# Designing a minibinder for a GPW/gp25 family protein

The target was a GPW/gp25 family protein from Deefgea, or possibly one domain of it.

Target sequence: MDVTEIQSSEWSMALGQFDRVVEAFADVDQCLRIIIRTPKGSDPHRPLFGCDIWQHLDKPINQVRPLVIRELIDALSMWEPRIMLLRIEVEAADLHWLNFKIVWQPAAGGEPRQTEVFYRE

Its site comprised a helical stretch (I69 to W79), a loop (P81, R82) and a strand (I83 to I88). An 89-residue minibinder faced it with helices 2 and 3.

Starting binder: NDLDLSSLFSFEYEPDELEFLYDVLERYKFLLKELKEEFKRFLKMIKESGSDDSKRNKAIEREYKERIEMLKENIKQLEEKIKKMEEQQ

Predicted complex (target, then binder):
């Protein structure tokens, strides 16, 4: 899917719906960040909520990347059902920092979007 | 910085979109199975413990049901997307 298709889809919405779409994408974006940054067990009302990326941070990057991708798929699939994951890229940014690029689309259909998350151990 | 060699060569690339979606589908199916087993264990636990906190238990039960149903729907939609992509190849 290229940039041209993304722009066409967004222009098919009414102006009022365009504002609601932007707010919904920002809400999804924030929800993804919360899920990724919350260790499981941190919320006593939802002990399964969150992501356990922290378990893998003491390993070399080529061992960490596939484990983190799996953790991200599991956590985001469980707790953000409004999206369908299309791609996840994991890069080391600096000592003790990871950069996640999460490409997703609305589960009901729509143009791909990207959320970038910097994660610190 | 102490990056390992695989990150320096850029030859370790992300799987193509279709391969990634197959991986996601396998994880969705695994999660659905695990979630159903967890729900079964939860129902057994509350039956054995009685109903001292029945409002909280009903809310948790509803959340399990909602998560299971949402995951089923997402699996269905992902299978449809994969089928369409396979037809384009």
């Amino acid at each position: 899917m290229d940039v041209t298709e993304i722009q066409s889809s967004e222009w098919s919405m009414a102006l009022g719906q365009f504002d609601r779409v932007v707010e919904a994408f920002a809400d999804v974006d924030q929800c993804l960040r919360i899920i990724i940054r919350t260790p499981k067990g941190s919320d006593p009302h939802r002990p399964l909520f969150g992501c356990d990326i922290w378990q893998h941070l003491d390993k070399p990057i080529n061992q960490v990347r596939p484990l983190v991708i799996r953790e991200l798929i599991d956590a985001l699939s469980m707790w953000e059902p409004r999206i369908m994951l299309l791609r996840i890229e994991v890069e080391a940014a600096d000592l003790h920092w990871l950069n996640f690029k999460i490409v997703w689309q609305p589960a009901a259909g729509g143009e791909p979007r990207q959320t970038e998350v910097f994660y610190r151990e | 910085n102490d990056l390992d060699l695989s990150s320096l060569f850029s030859f370790e690339y992300e799987p193509d979109e279709l391969e990634f979606l197959y991986d996601v589908l396998e994880r969705y199916k695994f999660l659905l199975k695990e979630l159903k087993e967890e729900f079964k264990r939860f129902l057994k636990m509350i039956k054995e413990s009685g109903s001292d906190d029945s409002k909280r238990n009903k809310a948790i039960e509803r959340e399990y049901k909602e998560r299971i149903e949402m995951l089923k729907e997402n699996i269905k939609q992902l299978e449809e997307k994969i089928k369409k992509m396979e037809e384009q190849q």

All structures and outcomes here were computed, and remain plausible predictions that no measurement has verified. Each candidate carried two binder mutations and was compared with its parent, the best design up to that point.

## E17D and R27F

In helix 2, E17 grazed target L86, while R27 formed a salt bridge with target D74 and packed against target I73 and the like-charged R70. The pair was expected to weaken binding greatly. No reliable pose emerged, perhaps because phenylalanine cannot replace the salt bridge.

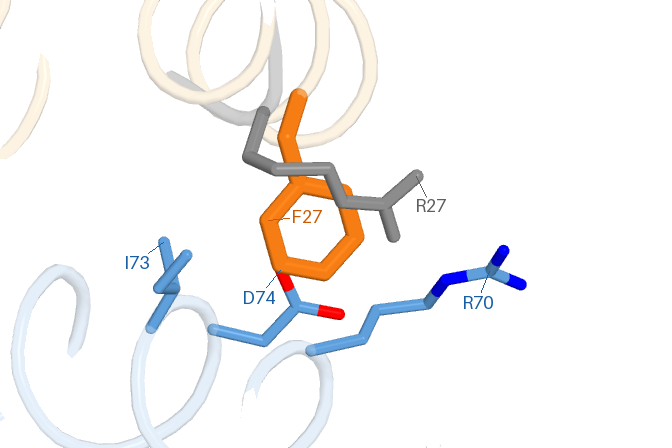
R27F overlaid on the parent's pose, with the old side chain gray, the new one orange and target R70, I73 and D74 blue. Throughout, dashed lines are the polar contacts of just the one model drawn; the description keeps to bonds found in a majority of the models.

## E14D and E38M

Loop residue E14 had no lasting target contact, and E38 in helix 2 brushed target L48. The model indicated a weaker interface. The candidate found no convincing placement, which such marginal contacts do not explain.

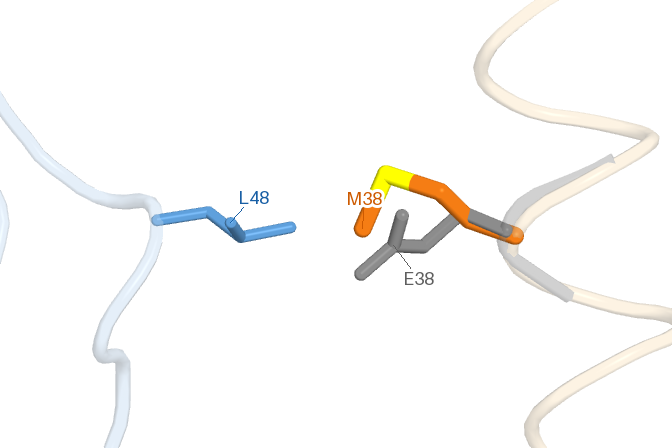
E38M overlaid on the parent's pose, beside target L48.

## E12V and R27Y

E12 in helix 1 made no regular contact, whereas R27 paired with target D74. This binder was predicted to engage less tightly than the parent. Its pose was unresolved. Tyrosine can donate a hydrogen bond but lacks the positive charge that D74 may require.

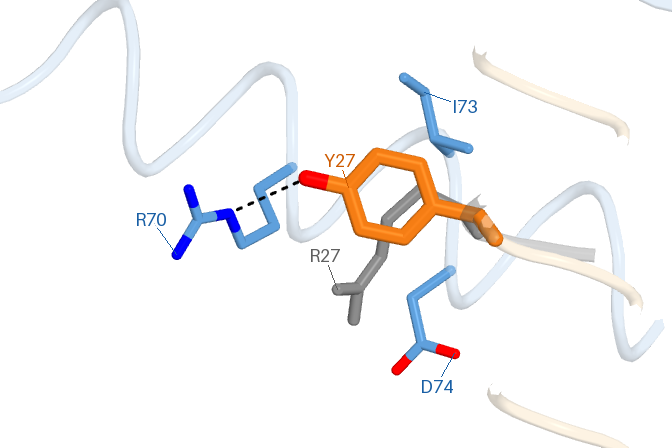
R27Y with target R70, I73 and D74.

## L21Q and L31T

Both leucines lay in helix 2, L21 against target L86 and L31 against target D74. Computation marked this as probably a far better binder, and it became the parent.

In a shifted pose, Q21 hydrogen-bonded to the backbone of target L85 and L86. T31 hydrogen-bonded to target S77 and packed against S77 and M78. Binder Y28 gained packing on target I73, though binder K81 lost its bond to target Q105. Satisfying polar groups may have helped, but neither mutation was tested alone.

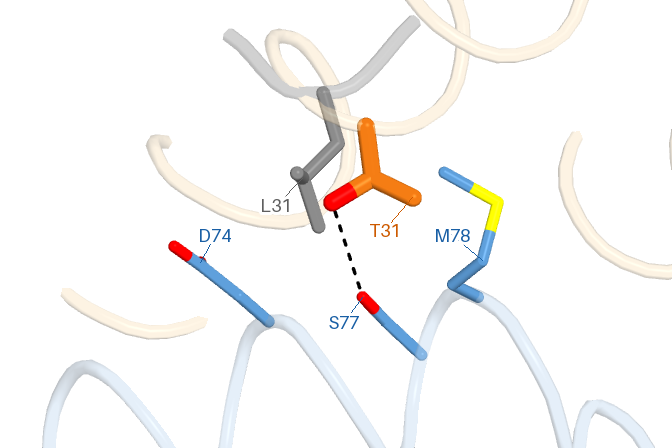
L31T with target D74, S77 and M78.

## R27H and M70W

R27 still paired with target D74, and M70 in helix 3 rested on target P81 and R82. The predicted consequence for complex formation was a large loss. No dependable pose remained. Short, mostly neutral histidine probably could not sustain the salt bridge, and tryptophan may have crowded the loop.

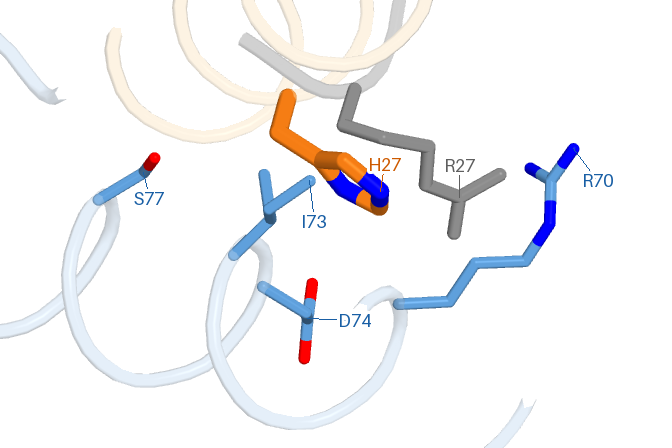
R27H with target R70, I73, D74 and S77.

## L35V and M70K

L35 in helix 2 packed against target M78, and M70 against target P81 and R82. In the model, this variant looked much worse than the parent. The binder moved, with V35 still on M78 and K70 on P81, while binder R56 lost a hydrogen bond to target H45. Lysine's charge may be unwelcome against a proline and near target R82.

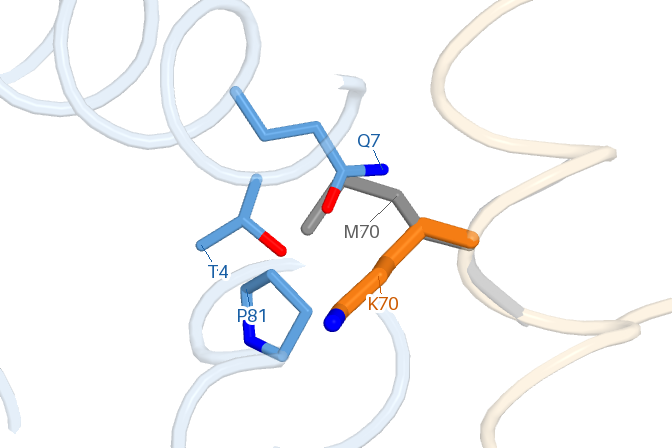
M70K with target T4, Q7 and P81, the old binder overlaid on the new pose.

## R27L and R67K

R27 supplied the salt bridge, while R67 in helix 3 hydrogen-bonded to the target M78 backbone and packed on target W79. These mutations were expected to weaken binding sharply. No credible pose was found. Leucine removed a charge, and lysine, though positive, may lack the reach and hydrogen-bonding geometry of arginine.

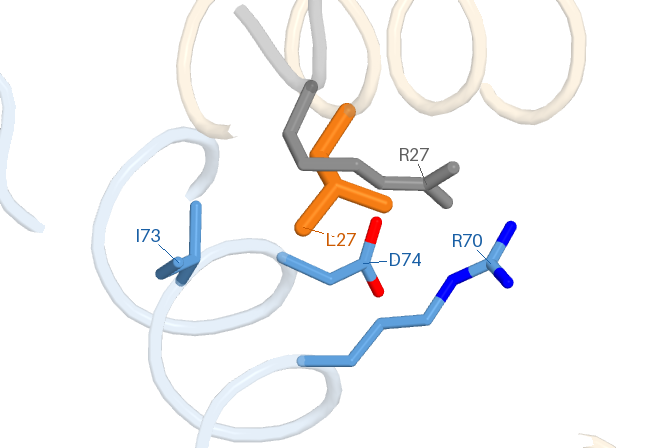
R27L with target R70, I73 and D74.

## M70L and E80K

In helix 3, M70 covered target P81 and R82, while E80 had no persistent contact. The model indicated a stronger interface, and both mutations were carried forward. The pose shifted, leaving L70 on P81 and K80 still unengaged. Leucine may offer the proline a less flexible nonpolar surface, although the charge reversal at 80 could also have contributed.

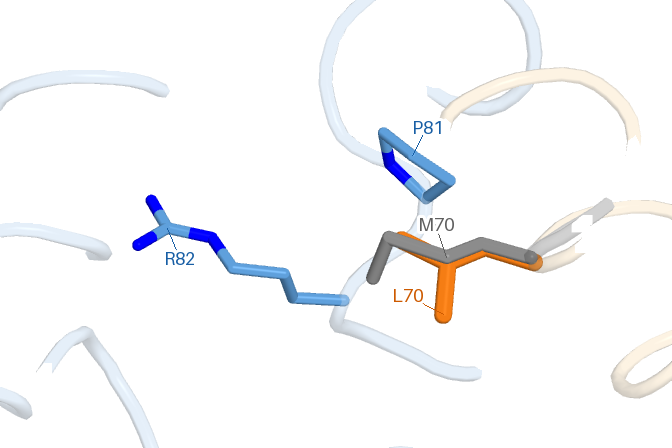
M70L with target P81 and R82.

## D2S and E38R

D2, near the N-terminus, made no stable contact, and E38 skimmed target L48 and M78. This binder was predicted to hold the target less tightly than its parent. R38 packed on both residues, but the pose changed: binder Y28 left target I73, and binder R67 left target W79. Contact at the edge may have come at the center's expense.

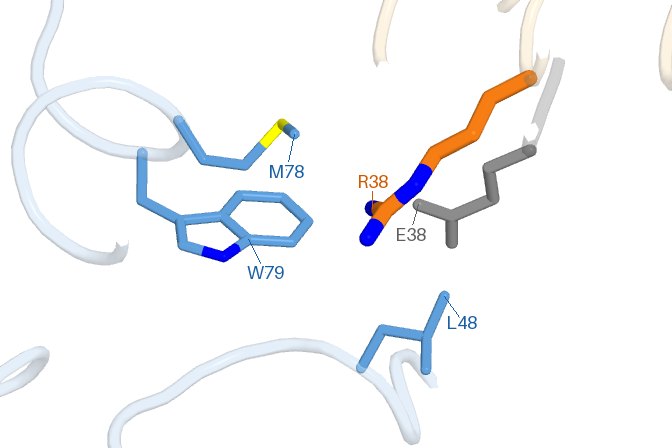
E38R with target L48, M78 and W79.

## R67E and L71F

R67 held the target M78 backbone and lay on target W79, while L71 in helix 3 grazed target S77 and P81. Modelling marked this as probably a far worse binder. It had no well-defined pose. Glutamate cannot donate a hydrogen bond to a backbone carbonyl, and phenylalanine may have added unwanted bulk.

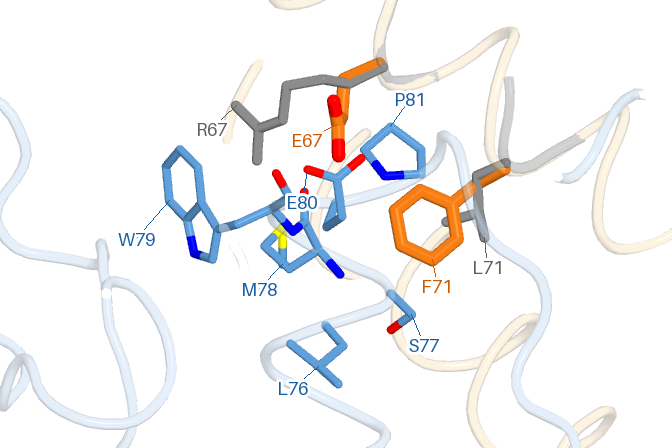
R67E and L71F overlaid on the parent's pose, beside target L76 through P81.

## L3P and R56E

Loop residue L3 had no consistent contact, and R56 in helix 3 now only brushed target H45. The computed effect on complex formation was a loss. E56 remained marginal. The binder shifted, gaining contacts with target H45 and R46, but its T31 lost packing on target S77, and its Y28 lost both target I73 and a hydrogen bond to the target L85 backbone. The new contacts apparently did not compensate.

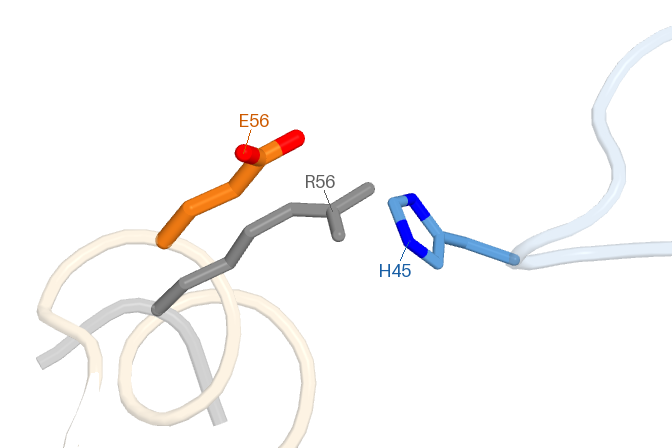
R56E with target H45.

## D2Q and Q77E

D2 was unengaged, and Q77 in helix 3 lightly touched target M84 and A107. The variant looked far poorer than the parent in the prediction. Neither new residue held a contact. In an altered pose, binder E63 gained a salt bridge with target R46, but binder Q21 and Y28 lost their bonds to the target strand, plausibly the greater cost.

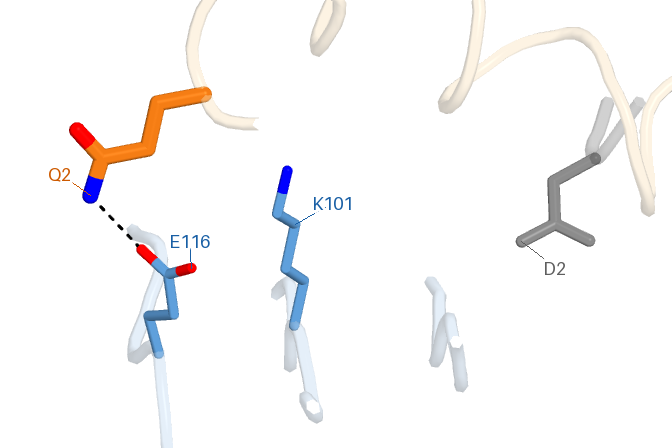
D2Q with target K101 and E116, the old binder overlaid on the new pose.

## L3F and R56M

L3 lacked a regular partner, and R56 lay at the fringe of target H45. The pair was expected to weaken binding substantially. F3 stayed unengaged, while M56 and binder I60 packed on H45 as the pose moved. Binder Q21 and Y28 again lost their strand hydrogen bonds, suggesting another unfavorable trade.

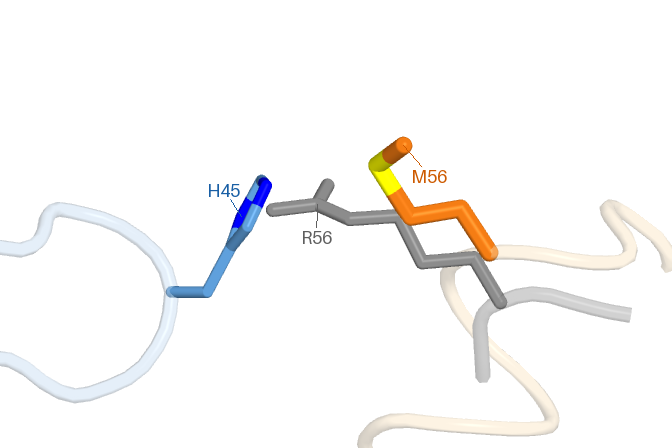
R56M with target H45.

## Q21L and L78A

Q21 hydrogen-bonded to the target L86 backbone, and L78 in helix 3 packed against target M84. The model indicated a strengthened interface, making this the new parent.

The restored L21 only skimmed the strand, and A78 scarcely reached M84. As the binder shifted, its L70 gained packing on target R82 and its K81 on target L86, while its Y28 left target I73. Smaller alanine may have let helix 3 settle better. Evidently, neither the Q21 bond nor that Y28 packing was essential.

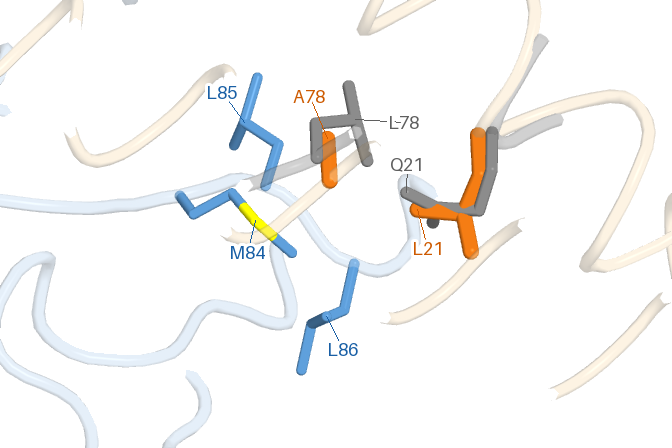
Q21L and L78A with target M84, L85 and L86.

## F9D and E34K

F9 in helix 1 had no steady partner, and E34 in helix 2 grazed target M78. This binder was predicted to engage about as tightly as the parent, which was retained. K34 packed on M78, and binder Y28 regained target I73. However, D9 approached target E111 and K34 approached target K40, so like-charge repulsion may have offset the packing.

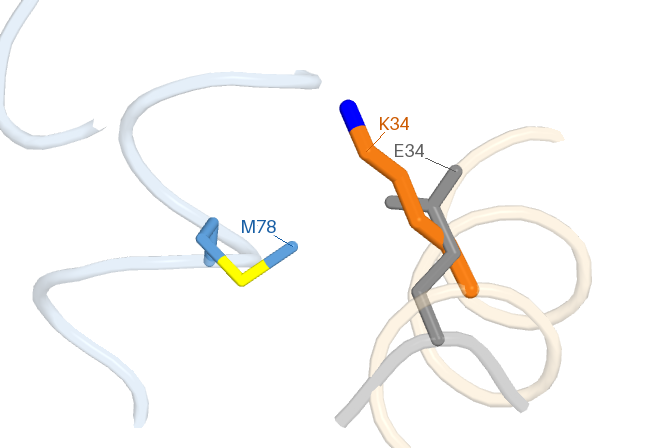
E34K with target M78.

## R67E and L70I

R67 bonded to the target M78 backbone and packed on target W79 and P81, while L70 covered target P81 and R82. The prediction pointed to a much worse binder. In a displaced pose, E67 kept only glancing contacts, I70 retained P81 alone, and the binder's N-terminus reached target L57 and L95. Losing arginine's hydrogen bond was a likely cause, though isoleucine's branching could also have mattered.

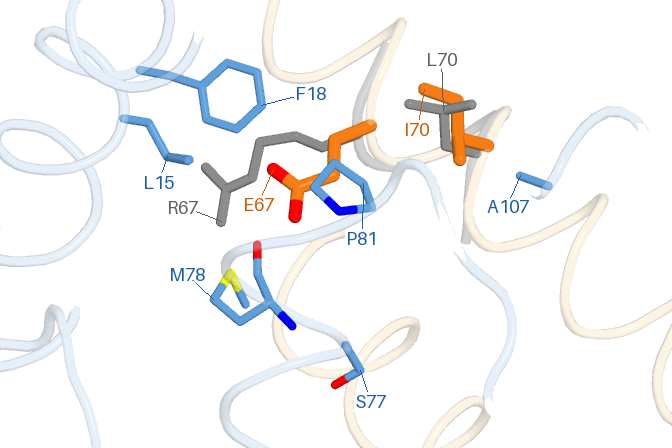
R67E and L70I with target L15, F18, S77, M78, P81 and A107, the old binder overlaid on the new pose.

## The resulting design

The best design came from the Q21L and L78A candidate and differed from the start by L31T, M70L, L78A and E80K. It was predicted to bind far better, with a confidently modelled interface.

Final binder: NDLDLSSLFSFEYEPDELEFLYDVLERYKFTLKELKEEFKRFLKMIKESGSDDSKRNKAIEREYKERIELLKENIKQAEKKIKKMEEQQ

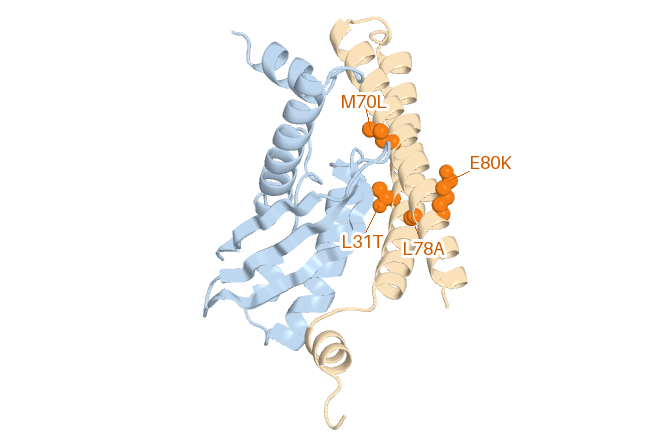
The final complex, with the target pale blue, the binder pale orange and side chains that differ from the start as orange spheres.

## What the target wants

On binder helix 2, the predictions favor arginine at 27 to pair with target D74, and a small hydroxyl-bearing residue at 31 for target S77. Three positions were never varied but carried contacts: aromatic F20 against target I69, I73 and L85 through I88, nonpolar V24 against I73, and Y28, bonded to the L85 backbone.

On helix 3, they favor arginine at 67 for target M78 and W79, leucine at 70 over target P81 and R82, and a small residue at 78. Binder N74, also unvaried, hydrogen-bonded to the backbone of target P81 and I83.

The predictions argue against replacing either arginine, placing charge or bulk at binder position 70, or trading Y28's strand bond for contacts near target H45 and R46. Because mutations came in pairs, each preference remains an inference.